Substitutions in a minibinder against a bacterial glutaredoxin

The surface covered by this binder was a patch of loops and helices on a bacterial glutaredoxin, a small thiol redox protein. The loops presented phenylalanine, proline, methionine and cysteine side chains, among others, while the helices carried a mixture of charged, polar and nonpolar groups. All structures and effects on binding described here were computed, and none was tested by experiment.

Target sequence: MSDVQQRIDQLVKSHDIVLFMKGTASFPMCGFSGRAVQILKACGVDPKSVVTVNVLDDPEIRQGIKEYSNWPTIPQLYVRGEFIGGSDIMMEMYESGELQRLLGTPTA

Starting minibinder, 66 residues: SEEYFNHYMRKQNKFEAKVKARRRAQGAVSPDDFDDMFDKDSPSYPALQEFMAEVMAEIAEMKAAK

In silico complex, binder last:
């Protein structure tokens, strides 16, 4: 596992919710990244509980995360170390209630 | 707040669409042709910096009007 793959692995396993995105949660730089943030807000997630990684600031992470997940696009949501999907999958799960259940069952 | 985020996203969506349209006019056709459009070494980056300064000023003005 490369150094960047190890960094990604440690990050996603060290936090409950990690969102790799373009821009920041306050100022997303892509409509898909903005939609991902909006979906998390709609789920009622405390913004302070979400670790966001701005891939525009770190080209190694940007490319590495696509290899790590075997998923070609940004954003990418990880929950408790598991890759969940991008904005389209998050929307589908939100509409079905599955995302809320996943996020609303914290490990205390 | 949600109102400032929504204002930002409306402006960002329009800005992003303008940058994409310019790249299409210059021959961009595949998704990969847009992947780097906001990278720091991109020709679009100075325009991005201007956009950010403008929208931040708008949000600050909205906050002051409360």
């Amino acid at each position: 596992m490369s150094d960047v793959q190890q960094r990604i692995d440690q990050l996603v396993k060290s936090h409950d919710i990690v969102l790799f995105m373009k821009g920041t949660a306050s100022f997303p730089m892509c409509g898909f990244s903005g939609r991902a943030v909006q979906i998390l807000k709609a789920c009622g997630v405390d913004p302070k509980s979400v670790v966001t990684v701005n891939v525009l600031d770190d080209p190694e992470i940007r490319q590495g995360i696509k290899e790590y997940s075997n998923w070609p696009t940004i954003p990418q949501l990880y929950v408790r170390g598991e890759f969940i999907g991008g904005s389209d999958i998050m929307m589908e799960m939100y509409e079905s209630g599955e995302l809320q259940r996943l996020l609303g069952t914290p490990t205390a | 707040s949600e109102e400032y985020f929504n204002h930002y996203m409306r402006k960002q969506n329009k800005f992003e669409a303008k940058v994409k349209a310019r790249r299409r006019a210059q021959g961009a056709v595949s998704p990969d042709d847009f992947d780097d459009m906001f990278d720091k070494d991109s020709p679009s980056y100075p325009a991005l910096q201007e956009f950010m300064a403008e929208v931040m000023a708008e949000i600050a003005e909205m906050k002051a009007a409360k």

Each design was built from the best one so far, called the parent, and compared with it.

The first design made Y8W in binder helix 1. The starting binder could not be placed reliably on the target, so Tyr8 had no assignable partners. Predicted affinity came out about level, and the parent stayed. The placement was still uncertain with Trp8, so a larger aromatic ring brought no evident benefit.

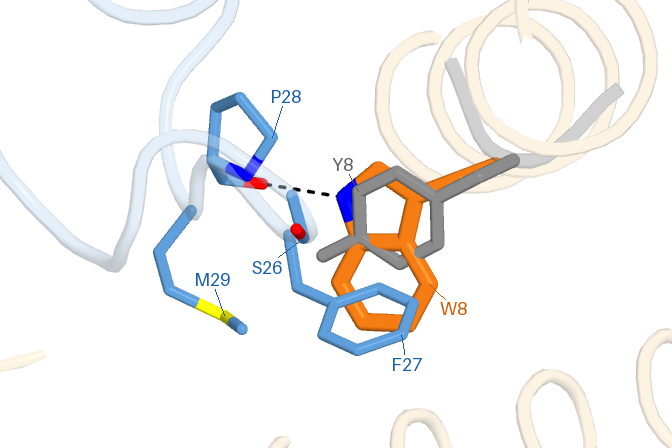
Y8W, with the old side chain in gray, the new one in orange, and target Ser26, Phe27, Pro28 and Met29 in blue. Throughout, dashed lines are the polar contacts of just the one model drawn; the text counts only contacts that most of the models share.

The next design paired Y8V with D39Y, in a binder loop. Neither original residue had dependable contacts. The modeled interface was plausibly less stable afterward. No trustworthy arrangement emerged, and the loss could not be assigned to either substitution alone.

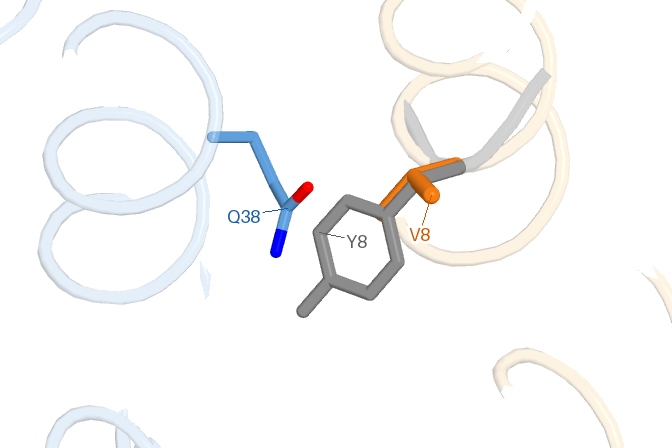
Y8V near target Gln38, with the old binder laid onto the new pose.

Y8E put a negative charge in place of the same tyrosine, whose partners were still unknown. This variant was predicted to bind worse. It also lacked a reliable placement, so contacts offered no explanation, though losing the ring or adding the charge could have mattered.

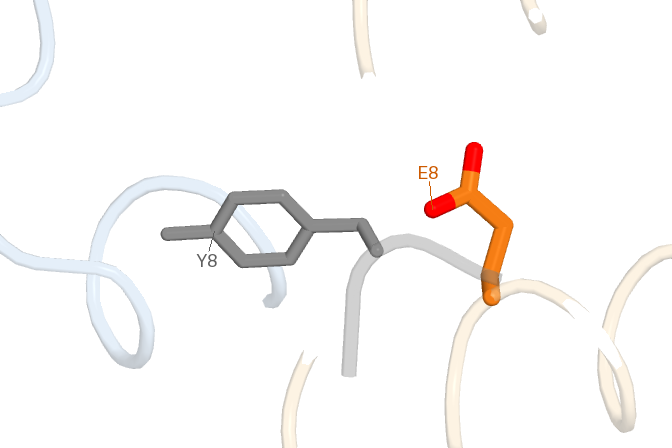
Y8E, with the old binder laid onto the new pose and no target residue near enough to draw.

Y8D tried the shorter acid at that position in the same parent. The prediction classed it as affinity-reducing, and the binding mode stayed unresolved. Since tryptophan was tolerated while both acids and the valine-containing design lost ground, position 8 appeared to prefer an aromatic side chain.

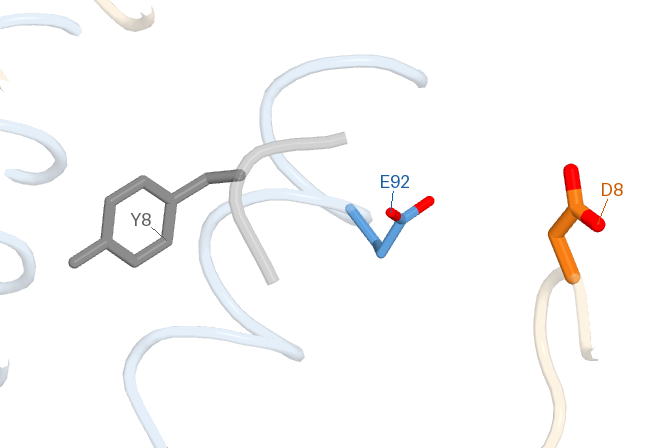
Y8D near target Glu92, with the old binder laid onto the new pose.

D35E lengthened an acidic side chain in binder helix 2, where Asp35 had no contacts that could be trusted. When it was modeled, the stability of the complex was essentially unaffected. Glu35 could not be located against the target either. Keeping the charge may have made this a mild change, and the starting sequence remained the parent.

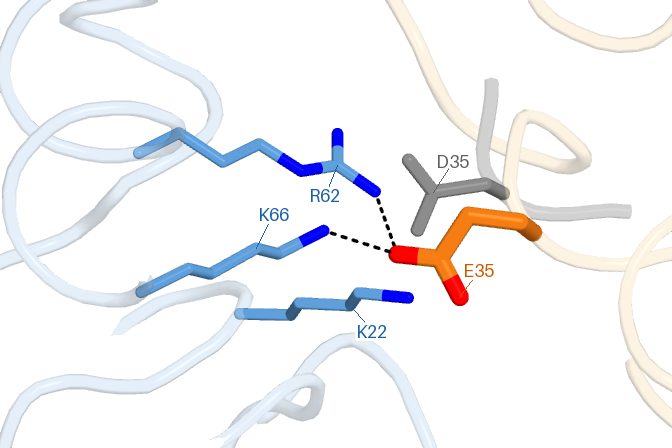
D35E with target Lys22, Arg62 and Lys66.

D39A trimmed the binder's loop aspartate, also without defined partners, to a methyl side chain. Against the parent, it likely won on predicted binding by a wide margin, and it became the new parent. The binder now took a definite position, with Ala39 just grazing target Leu56 and Arg62. Such slight contact hardly explained the gain. Removing the aspartate may have mattered more, perhaps because a carboxylate was costly to shield from water beside Leu56, even with an arginine nearby. D39Y had removed that charge too, but with a bulky replacement and alongside Y8V.

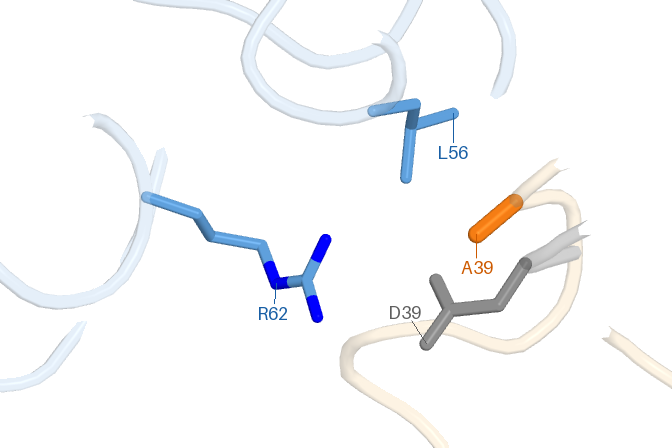
D39A with target Leu56 and Arg62.

D36E extended a helix 2 residue that had only brushed target Arg62. Predicted affinity went sharply down, and the substitution was dropped. Glu36 found no lasting partner. Binder Phe38 came to rest on target Leu56, but binder Glu16 left target Cys30, and binder Asp35 lost both the hydrogen bond from its backbone to target Lys22 and its salt bridge to Lys66. An extra methylene apparently shifted how the binder sat, with costs well beyond the substituted position.

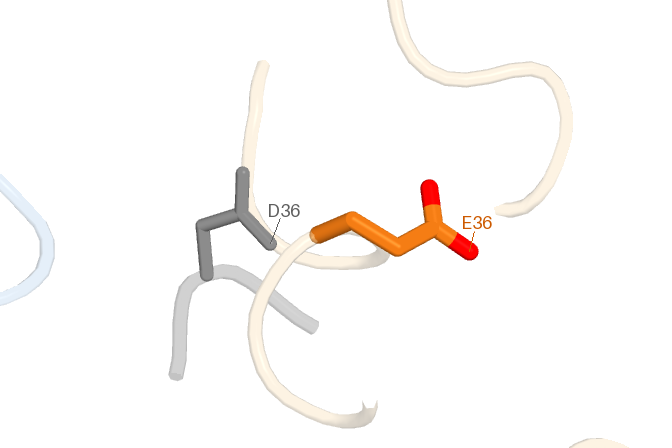
D36E, with the old binder laid onto the new pose and no target residue close enough to show.

M56L changed a helix 3 methionine that lay against target Phe27. The modeled interface was plausibly as stable as before, so Met56 was kept. Leu56 met the same ring, suggesting that either a flexible or a branched nonpolar side chain of about this size could cover it.

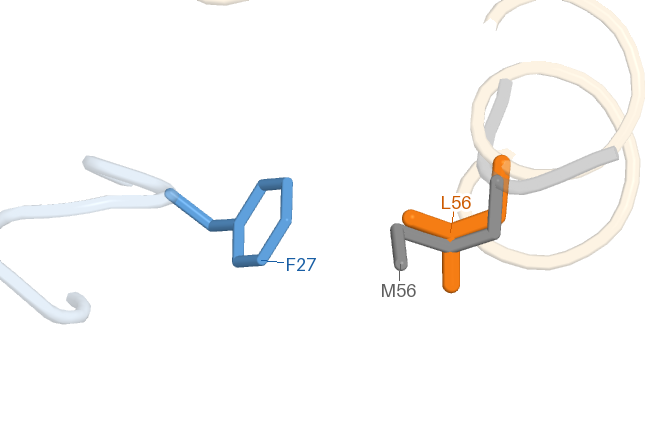
M56L with target Phe27.

Q12F replaced a helix 1 glutamine that rested on target Met29 and hydrogen-bonded to its backbone. The variant was predicted to bind far better and became the parent. Phe12 gave up the hydrogen bond but lay against both Met29 and Cys30 of the target. Aromatic rings pair well with sulfur-containing side chains, and the broader nonpolar contact probably outweighed a hydrogen bond that had to compete with water.

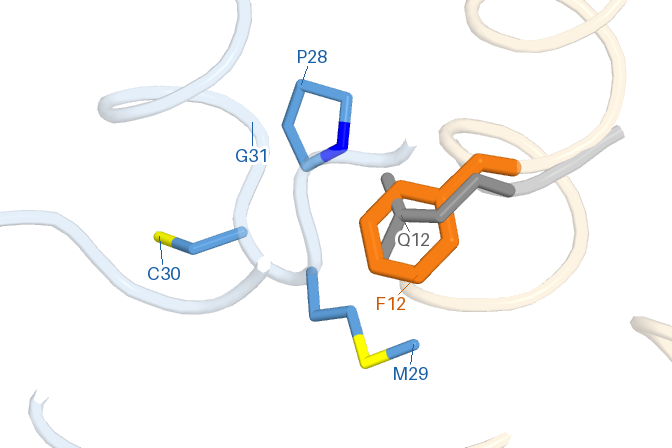
Q12F with target Pro28, Met29, Cys30 and Gly31.

F5N and F12Y came together in helix 1. Phe5 had nestled among target Pro28, Val37, Gln38 and Lys41, while Phe12 covered Met29 and Cys30. The pair was computed to be strongly affinity-reducing and was discarded. The binder no longer had a dependable position. Exchanging a well-packed ring for a small polar amide was a plausible cause, but the added hydroxyl at position 12 was never tested alone and might have contributed.

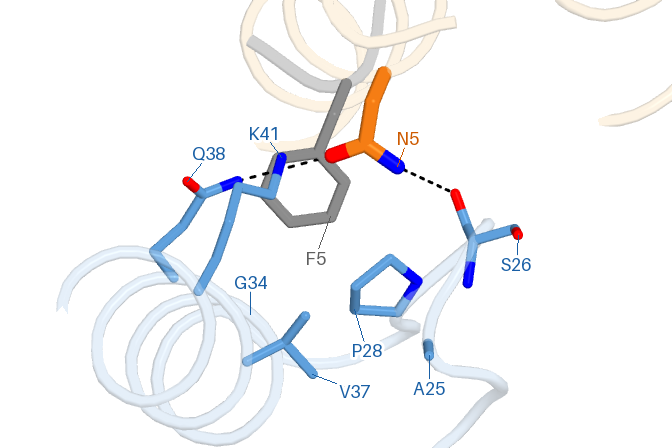
F5N with nearby target residues, including Pro28, Val37, Gln38 and Lys41.

Another design combined E2D, in the binder's N-terminal loop, with D36G in helix 2. Glu2 had no persistent target contact, and Asp36 only skimmed target Leu56 and Arg62. When the pair was modeled, the complex was stabilized, and both substitutions were carried forward. Asp2 formed a salt bridge with target Lys41, while Gly36 remained marginally in touch with Arg62. The shorter acid may have positioned its charge better, and glycine may have eased a site that had responded badly to lengthening. Their contributions could not be separated.

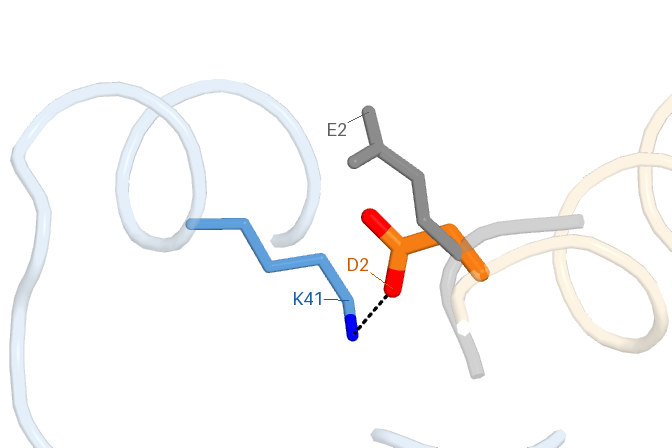
E2D with target Lys41.

F5G and Y8N changed two helix 1 aromatics at once. In this parent, Phe5 still sat among target Pro28, Val37, Gln38 and Lys41, and Tyr8 leaned on Phe27 and Pro28 while hydrogen-bonding to the Pro28 backbone. Against the parent, the pair likely lost heavily on predicted binding. The model no longer settled on a binding mode. Stripping the rings from around Pro28 probably removed an anchor, and glycine could also have weakened the helix, though each substitution's share was unknown.

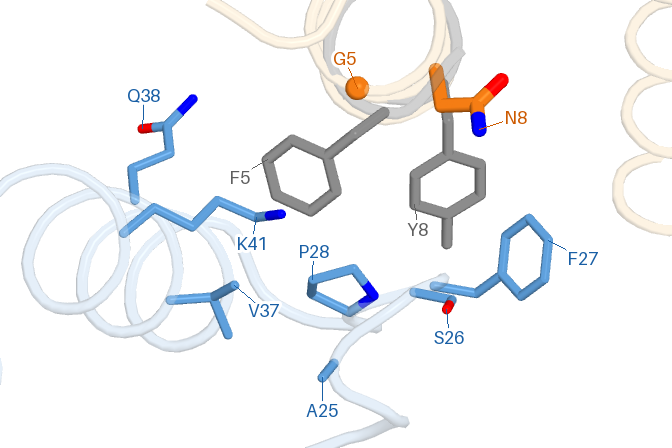
F5G and Y8N laid onto the earlier design's pose, with target residues including Phe27, Pro28, Val37, Gln38 and Lys41.

E16W replaced a helix 1 glutamate that contacted target Cys30 and hydrogen-bonded to the backbone of Gly31. Computed affinity fell steeply, and Glu16 stayed. Trp16 pressed against Cys30 and Gly31, and binder Phe38 gained contact with target Met29, but the hydrogen bond was gone. A carboxylate can accept a hydrogen bond from a backbone amide in a way an indole cannot, so the added bulk probably covered a polar group without satisfying it.

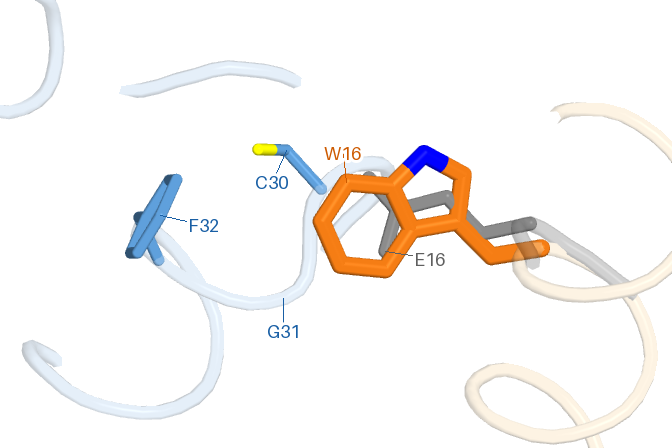
E16W with target Cys30, Gly31 and Phe32.

F5I put a branched aliphatic side chain in place of the ring that met target Pro28, Val37, Gln38 and Lys41. The resulting modeled interface was plausibly less stable, and the parent was retained. Ile5 touched target Ser26 instead of those partners. This single substitution suggested that hydrophobicity alone was insufficient, and that the site suited the reach and flat shape of phenylalanine.

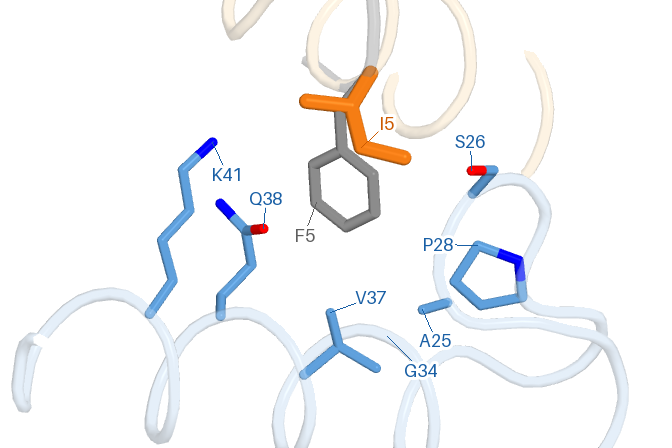
F5I with target residues including Ser26, Pro28, Val37, Gln38 and Lys41.

I59A shortened a helix 3 residue that made only glancing contact with target Phe27. This variant was expected to bind worse and was set aside. Ala59 had no consistent contact with the target. So small a lost contact explained little, and isoleucine may also have supported the binder's own fold.

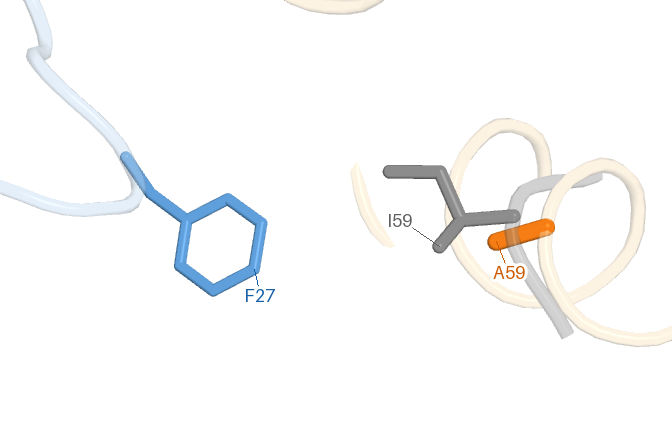
I59A with target Phe27.

N6Y enlarged a helix 1 residue that lightly touched target Gln38. The prediction classed it as roughly affinity-neutral, and Asn6 was kept. Tyr6 made fuller contact with Gln38, but laying a ring against a flexible polar side chain presumably earned little.

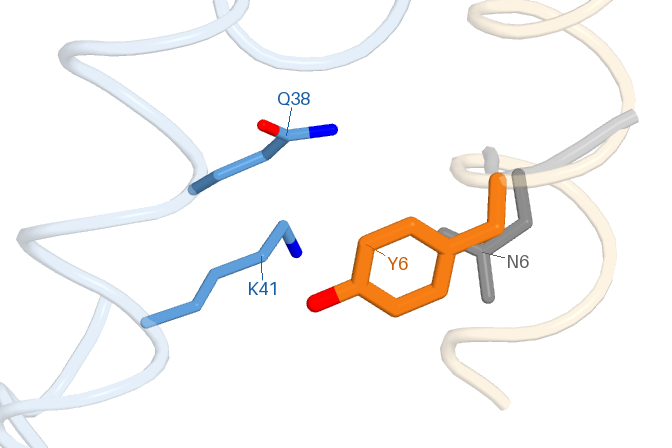
N6Y with target Gln38 and Lys41.

The best design overall carried E2D, Q12F, D36G and D39A. It was predicted to bind far better than the start, with a confidently modeled interface.

Final sequence: SDEYFNHYMRKFNKFEAKVKARRRAQGAVSPDDFDGMFAKDSPSYPALQEFMAEVMAEIAEMKAAK

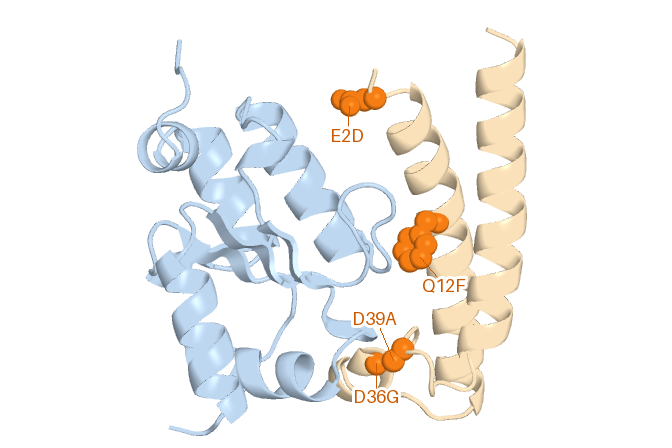
The whole final complex, with the target in pale blue, the binder in pale orange, and side chains that differ from the start as orange spheres.

The predictions favored a binder that wrapped the target loop from Phe27 to Cys30 in aromatic and other nonpolar side chains. On binder helix 1, that meant Phe5 between target Pro28 and the helix bearing Val37, an aromatic residue at position 8 against Phe27 and Pro28, and Phe12 over Met29 and Cys30. Binder Met9 also met target Pro28 and Gly34. From helix 3, Leu48, Met52 and Met56 together covered target Phe27 and Met29, with leucine serving about as well at 56 and isoleucine preferred to alanine at 59. Positions 9, 48 and 52 were never varied.

Around that core, the favored design used acids: binder Glu16 at the backbone of target Gly31, Asp35 against target Lys22, Arg62 and Lys66, and Asp2 beside target Lys41, although Asp2 was only assessed together with Gly36. The predictions preferred alanine to aspartate at binder position 39. They argued against glutamate at 36, tryptophan at 16, and giving up the rings at 5 and 8.